# Mutating a nanobody against an anti-sigma factor antagonist

The target is an anti-sigma factor antagonist from Actinomycetes, possibly a single domain of it.

Target sequence: MTLDTRTTVRARTATITLTGDVDAASASVLDEAIAAAAVSSPRRLVLDLNAVDYLSSAGLRCLVFAHQRLGRGVEIVLAGAHPDVAETVRLAGFDRVATIEDQVGG

Starting nanobody, numbered sequentially along the chain: QVQLQESGGGLVQAGGSLRLSCAASGTVSSNSLRGWYRQAPGKEREFVATISRNGITVYADSVKGRFTISRDNAKNTVYLQMNSLKPEDTAVYYCAVHRGFWRPDFYWGQGTQVTVSS

Predicted complex (target, then binder):
């Protein structure tokens, strides 16, 4: 229904905690959160997906654009994805440019 | 071009509060991100906080819970409310604008000194 974001930056790691669904209606919230986190010039961007129930194609597009915009110097980590969200990411091939982890911090 | 002016710095005792302001003049893109950075003597400039046009905020872990960034779009001004100040918060504080692009167009103010005494 909605998407809430909370972002913290420690050293060169920006961690965005997402709660809710990432769909066509909320994808712009994700894009804005990533842009705001990028201002800290991170070397590592972690998306905490533990509380994300659904990730649409619009959400995947946001992640692809984030990778393109941040460049190869920024590692993107998708942490804590539910099995169906992780499967969606892998079927789209995004695991080739991002790391999928079982939990935040790792 | 964009010109930024910080104000509100000064000397304060540990545990005290200050509110910094950053007024922008000139054209600021609707996609601009506004932020605060700080630099202590002998250290690299470090990120403090940023706020998006729509109110999404990001804080450095060292200031989370103590500092609050906010904006007044009508005045083209951003603020940094700094509570529970510690001596390690002593630095020159700079405001910044990232003009609608994530990396290449940063504009900086000249800085305002914040000194926190024990």

All structures and binding outcomes here are predicted by computation, and none has been measured.

## 1. S52N/V58R

The starting nanobody is the first reference. In its CDR2, Ser52 hydrogen-bonds to target Glu32, and Val58 rests against target Thr7 and Ala36.

The mutant is expected to be a weaker binder, and no reliable pose emerges. A long, charged arginine may not fit between the target's strand and helix, though Asn52 could also be responsible.

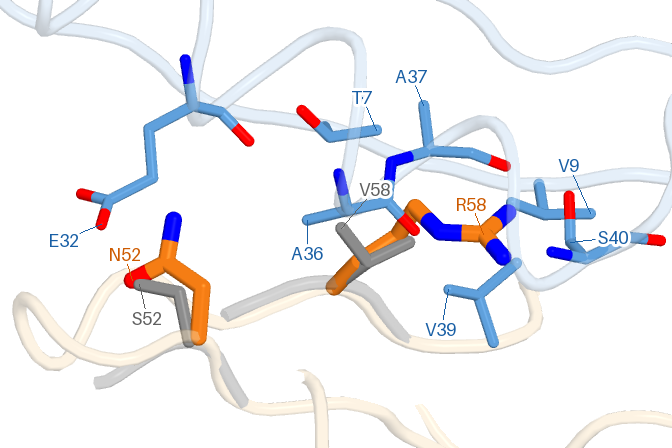
S52N/V58R overlaid on the reference pose near target Thr7, Glu32 and Ala36, with old side chains gray, new ones orange and target residues blue. These views use one predicted model apiece and draw its polar contacts as dashes; only those that persist from model to model count as bonds in the text.

## 2. N54G/I56V/W102L

In CDR2, Asn54 hydrogen-bonds to target Glu32, and Ile56 touches target Glu32 and Ala33. Trp102 in CDR3 lies across two target helices, at Ile34, Ala35, Ala66 and Arg69.

A weaker binder is expected, again with an uncertain pose. Shrinking three interface side chains together may remove too much contact.

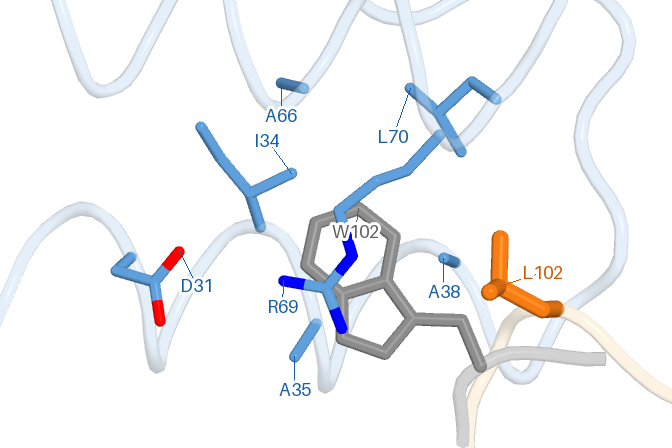
W102L beside target Ile34, Ala35, Ala66 and Arg69.

## 3. N54G/R103S

Asn54, hydrogen-bonded to target Glu32, is mutated along with CDR3's Arg103, which has no lasting target contact.

This mutant is expected to be a stronger binder and becomes the reference. Gly54 bonds to target Glu32 through its backbone, while Ser103 makes no steady contact. Glycine may ease the CDR2 turn, but the two contributions cannot be separated.

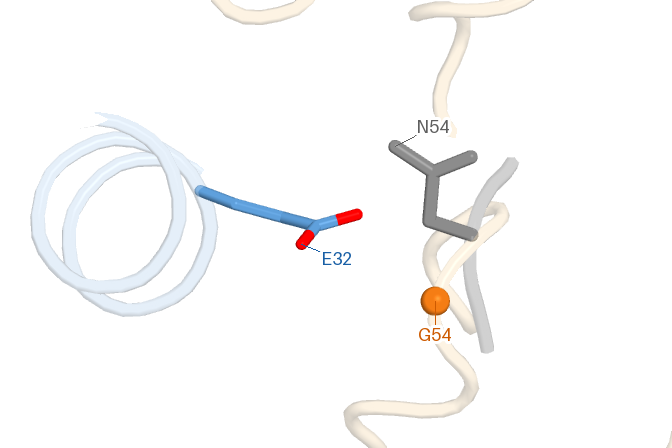
N54G beside target Glu32.

## 4. L33V/S52Y

Leu33 in CDR1 covers target Ala35 and Ala36, and Ser52 supplies a hydrogen bond to target Glu32.

The pair is expected to make a much weaker binder, with no dependable pose. Tyrosine probably crowds a site suited to a small hydroxyl side chain, and valine may fit the helix less well.

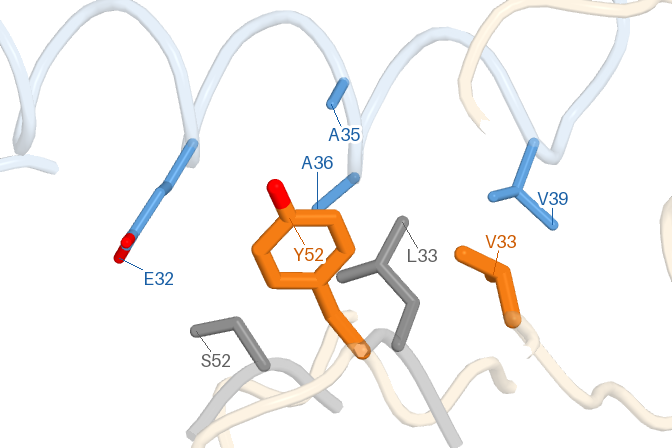
L33V/S52Y near target Glu32, Ala35 and Ala36.

## 5. I56K/W102F

Ile56 leans on target Glu32 and Ala33. In this reference, Trp102 hydrogen-bonds to target Asp31 and touches target Ile34, Ala35, Ala38, Arg69 and Leu70.

The mutant is expected to be a far weaker binder and cannot be placed with confidence. Phenylalanine lacks the indole's hydrogen-bond donor, and lysine gives up branched, nonpolar packing. Either loss could matter.

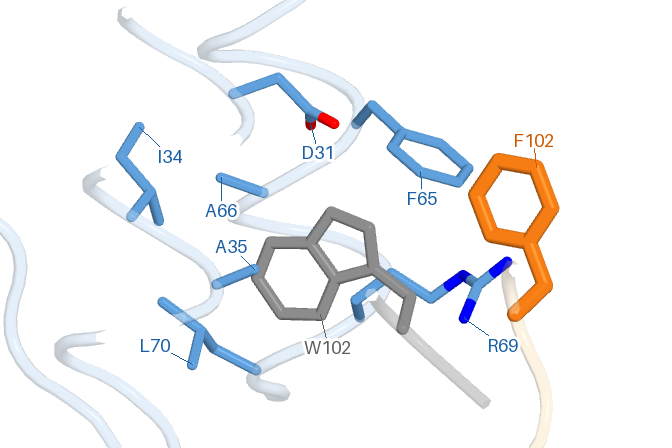
W102F overlaid on the reference pose near target Asp31, Ile34, Arg69 and Leu70.

## 6. L33Q/I56Y/H98I

All three positions face one target helix: Leu33 meets its Ala35 and Ala36, Ile56 its Glu32 and Ala33, and CDR3's His98 its Val39.

A much weaker binder is expected, and the pose is unresolved. A polar glutamine over the alanines or a bulky tyrosine in CDR2 could disturb the fit.

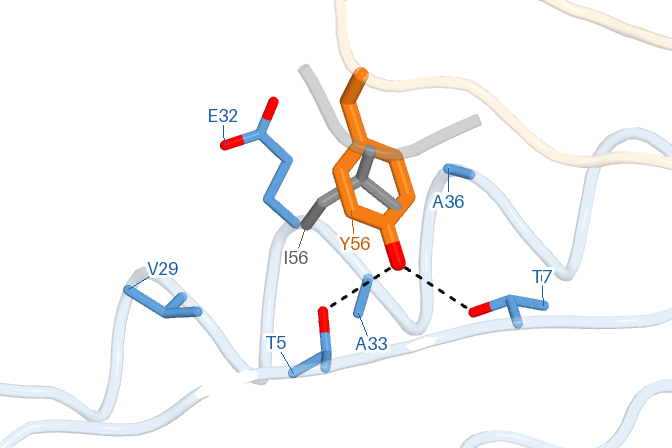
I56Y near target Glu32, Ala33 and Ala36.

## 7. V58A

Val58 sits between Thr7 on the target's strand and Ala36 on its helix.

With alanine here, the nanobody is expected to be a much stronger binder, and it becomes the reference. Ala58 keeps both contacts, and neighboring Tyr59 adds a backbone hydrogen bond with target Thr7 to its existing one with Val9. Ser52 loses its packing against target Glu32, and Gly54 its bond to that residue. The smaller side chain likely lets CDR2 pair more closely with the strand.

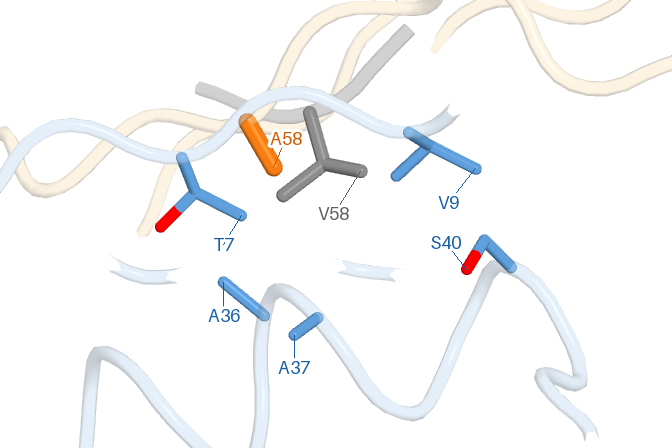
V58A near target Thr7, Val9 and Ala36.

## 8. A58G

The methyl group of Ala58 touches target Thr7 and Ala36.

Removing it is expected to give a weaker binder. Gly58 only grazes target Thr7 and loses Ala36. A methyl seems to fill this space without obstructing it, and glycine may also loosen the backbone.

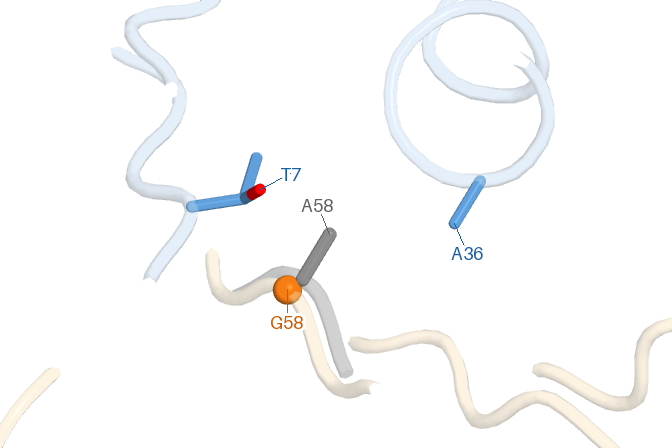
A58G beside target Thr7 and Ala36.

## 9. T50E/G54N/F101H

In CDR2, Thr50 rests on target Ala36 and Val39, and Gly54 skims target Glu32. Phe101 in CDR3 lies against target Glu32 and Ala35.

This combination is expected to be a far weaker binder, without a trustworthy pose. Burying glutamate against a nonpolar helix face is a plausible cause, although it is not tested alone.

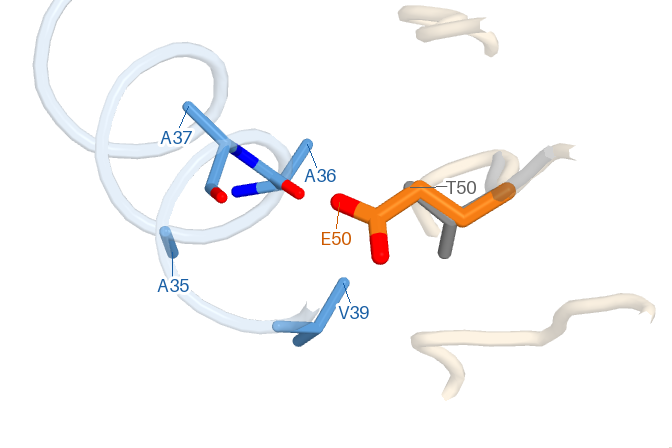
T50E overlaid on the reference pose near target Ala36 and Val39.

## 10. T50L/S52Y

Thr50 contacts target Ala36 and Val39, while Ser52 hydrogen-bonds to target Glu32.

The expectation is a much weaker binder, and no clear pose forms. Leucine suits nonpolar surroundings, but both replacements add bulk where CDR2 probably has little room.

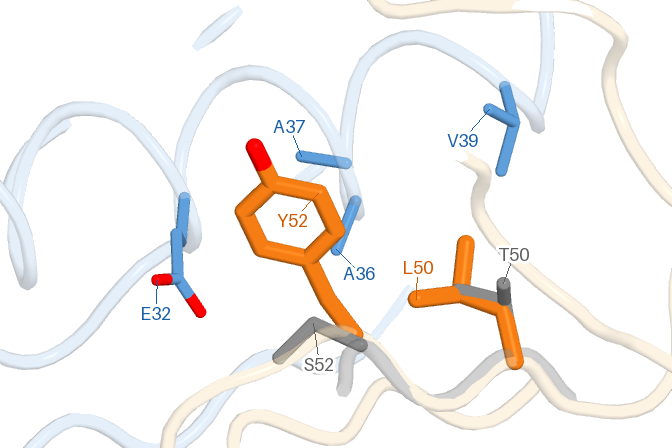
T50L/S52Y overlaid on the reference pose near target Glu32, Ala36 and Val39.

## 11. T50M/A58Q

Thr50 and Ala58 both touch target Ala36, with the former also reaching target Val39 and the latter target Thr7.

The mutant is expected to be a far weaker binder, and its placement is uncertain. Longer side chains may hold the helix away from the nanobody. Every replacement of Thr50 has fared badly, though always alongside other mutations.

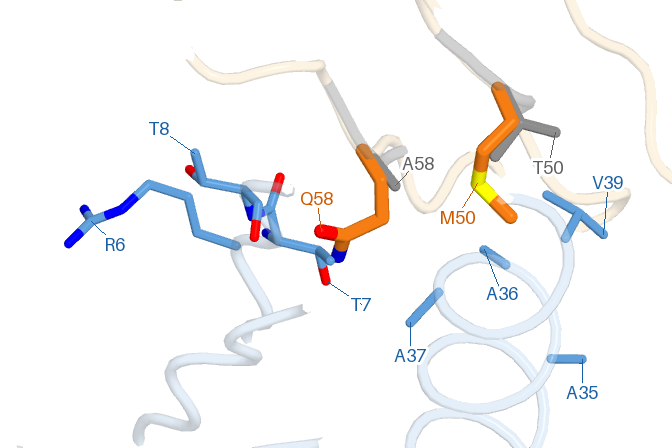
T50M/A58Q overlaid on the reference pose near target Thr7, Ala36 and Val39.

## 12. L33N/Y59D/F101H

Leu33 covers target Ala35 and Ala36, Tyr59 pairs with the backbone of target Thr7 and Val9, and Phe101 touches target Glu32 and Ala35.

Together these are expected to yield a much weaker binder. Asp59 preserves the strand pairing, and His101 keeps its contacts and adds a hydrogen bond to target Asp31. However, Asn33 shifts to target Val39, and Ala58 loses target Ala36. New polar bonds apparently do not make up for poorer nonpolar coverage of the helix.

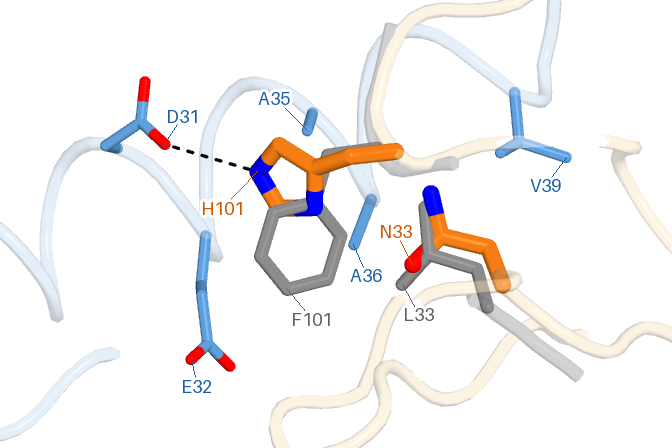
L33N/F101H near target Asp31, Glu32, Ala35 and Val39.

## 13. T57P/Y59D

In CDR2, Thr57 brushes target Thr7, and Tyr59 makes backbone bonds with target Thr7 and Val9.

This mutant is expected to be a weaker binder. The backbone bonds survive, and Pro57 lightly touches target Thr7 and Ala36. Ser52 and Gly54 regain contacts with target Glu32, but Phe101 loses that residue and Trp102 loses target Ala35. These mixed shifts do not clearly explain the result.

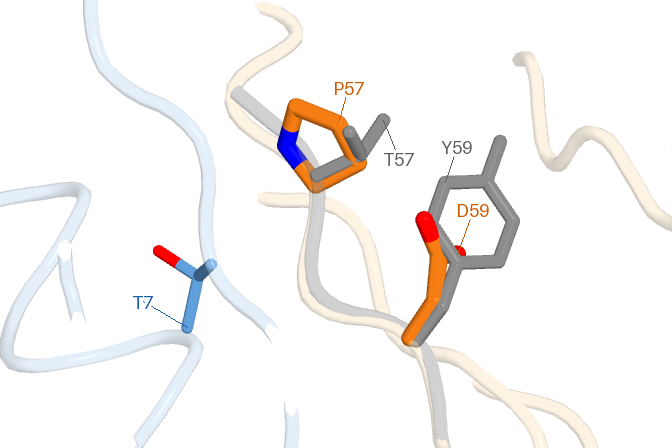
T57P/Y59D beside target Thr7.

## 14. W102L

Trp102 spans target Ile34, Ala35, Ala38, Arg69 and Leu70.

The mutant is expected to bind about as well as the reference, which is retained. Leu102 reaches only target Arg69 and Leu70, while Leu33 and Phe106 both pick up target Val39. Those gains may offset the smaller footprint.

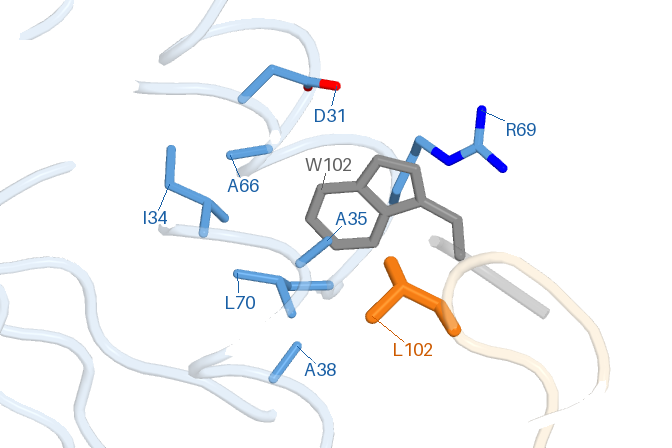
W102L near target Ile34, Ala35, Arg69 and Leu70.

## 15. L33P

Leu33 lies over target Ala35 and Ala36.

Proline here is expected to make a weaker binder. Pro33 touches target Ala36 and Val39 but misses Ala35. Gly54 recovers its bond to target Glu32, yet Ala58 loses target Ala36 and Phe101 loses Glu32, suggesting that the helix sits less snugly.

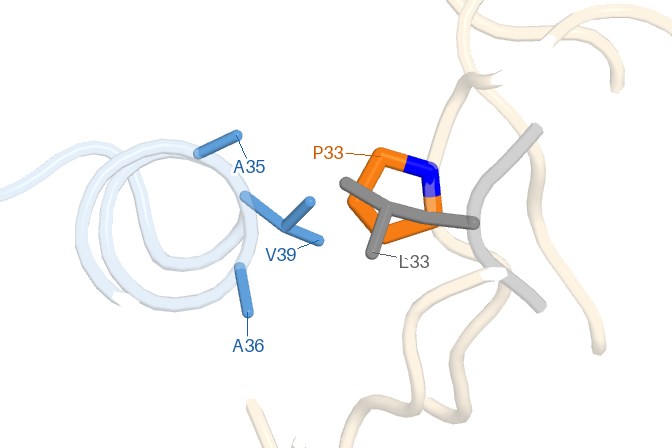
L33P near target Ala35, Ala36 and Val39.

## 16. R34K/H98A/P104M

His98 touches target Val39. Neither Arg34 in CDR1 nor Pro104 in CDR3 contacts the target consistently.

A stronger binder is expected, and this mutant becomes the reference. Met104 reaches target Ala38 and Val39, while Lys34 and Ala98 make no steady contact. Leu33 and Phe106 gain target Val39, and Phe101 gains target Asp31. Fuller nonpolar coverage of the helix end is a likely reason, though no mutation is isolated.

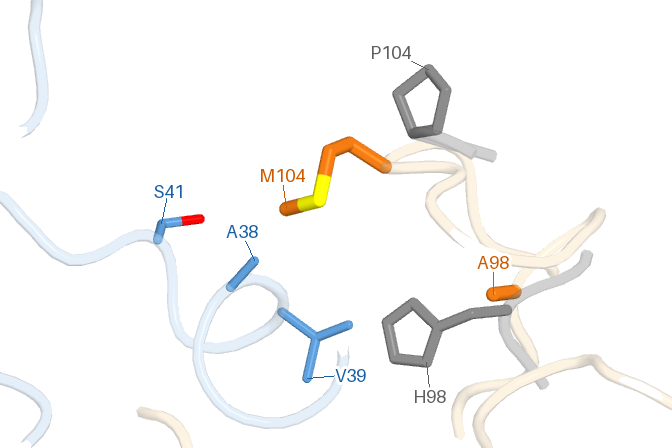
H98A/P104M near target Ala38, Val39 and Ser41.

## 17. W102L

Trp102 now hydrogen-bonds to target Asp31 and touches target Ile34, Ala35, Ala66, Arg69 and Leu70.

In this background, the mutant is expected to be a weaker binder. Leu102 meets target Ala35, Phe65 and Arg69, and Met104 adds target Ser41. The exchange may cost more than in mutant 14 because it now removes a hydrogen bond, and the compensating contacts with target Val39 are already present.

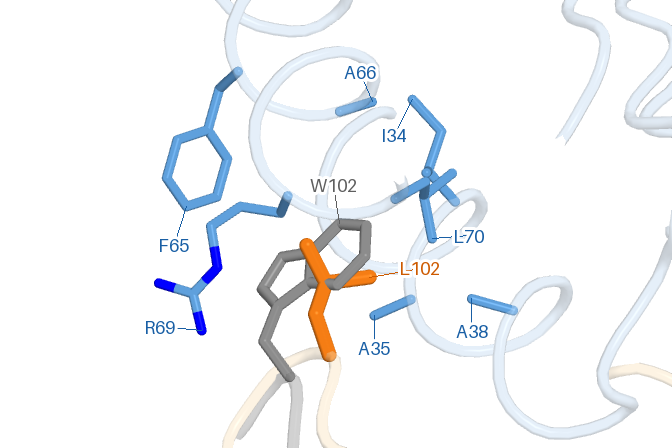
W102L near target Ala35, Phe65, Arg69 and Leu70.

## 18. L33P/W102L/F106V

Leu33 covers target Ala35, Ala36 and Val39. Trp102 bridges the two helices and bonds to target Asp31, and CDR3's Phe106 touches target Val39.

The triple mutant is expected to be a stronger binder and becomes the reference. Pro33 keeps all of leucine's contacts, Leu102 meets target Ile34, Phe65 and Arg69, and Val106 only skims target Val39. Framework Tyr37 and Phe47 close onto target Val39, and Tyr37 gains a hydrogen bond to the backbone of target Ser40, while Asp61 loses target Arg10.

Smaller side chains may let the helix settle against the framework. Neither L33P nor W102L helped alone, so the gain may depend on F106V or on the combination.

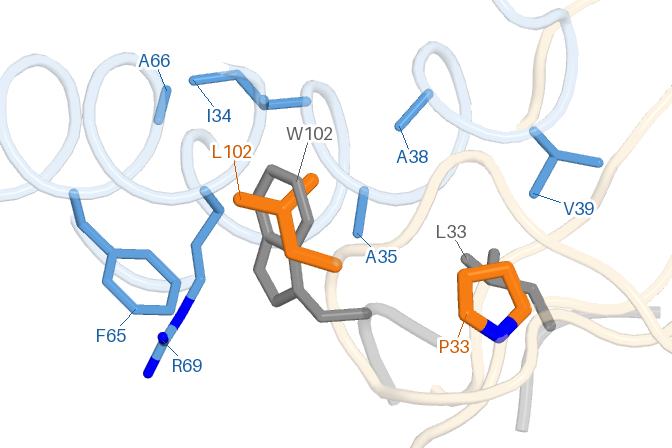
L33P/W102L near target Ile34, Ala35, Val39, Phe65 and Arg69.

## The final design

Mutant 18 is the best overall. It carries L33P/R34K/N54G/V58A/H98A/W102L/R103S/P104M/F106V, has a confidently modelled interface, and is expected to be a much stronger binder than the starting nanobody.

Final sequence: QVQLQESGGGLVQAGGSLRLSCAASGTVSSNSPKGWYRQAPGKEREFVATISRGGITAYADSVKGRFTISRDNAKNTVYLQMNSLKPEDTAVYYCAVARGFLSMDVYWGQGTQVTVSS

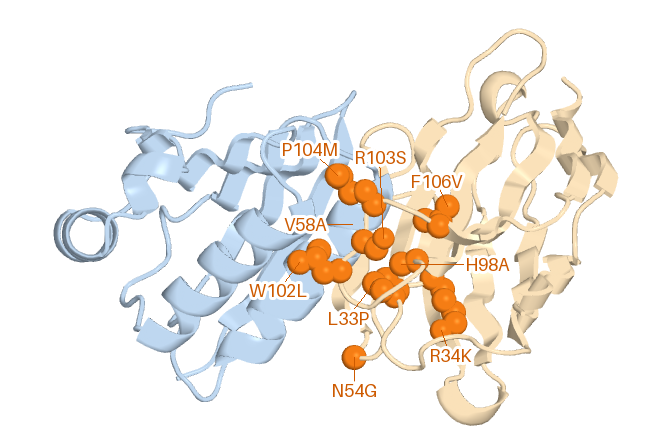
The whole final complex, with the target pale blue, the nanobody pale orange and side chains that differ from the start as orange spheres.

## What the target wants

Along the target's strand, the predictions favor backbone pairing, with nanobody Tyr59 bonding to Thr7 and Val9, and nanobody Asp61 to Val9. Alanine at nanobody position 58 is the clearest preference, outperforming both valine and glycine.

Against target Ala35, Ala36 and Val39, they favor a close, largely nonpolar surface made of nanobody Thr50, Tyr37, Phe47, Phe101 and leucine or, in the final combination, proline at 33. Tyr37 also bonds to the backbone at the helix end. Target Glu32 is served by small hydrogen-bonding partners, Ser52 and the backbone of Gly54, with Ile56 alongside.

Toward the second helix, around target Phe65, Arg69 and Leu70, the favored designs present hydrophobic CDR3 side chains: methionine at 104, and tryptophan or leucine at 102 depending on the surrounding residues.

The predictions discourage larger side chains at nanobody positions 50, 52, 56 and 58, and polar replacements at 33 and 101, although that evidence comes from combined mutations. They also show that a mutation unfavorable alone can belong to a favored combination.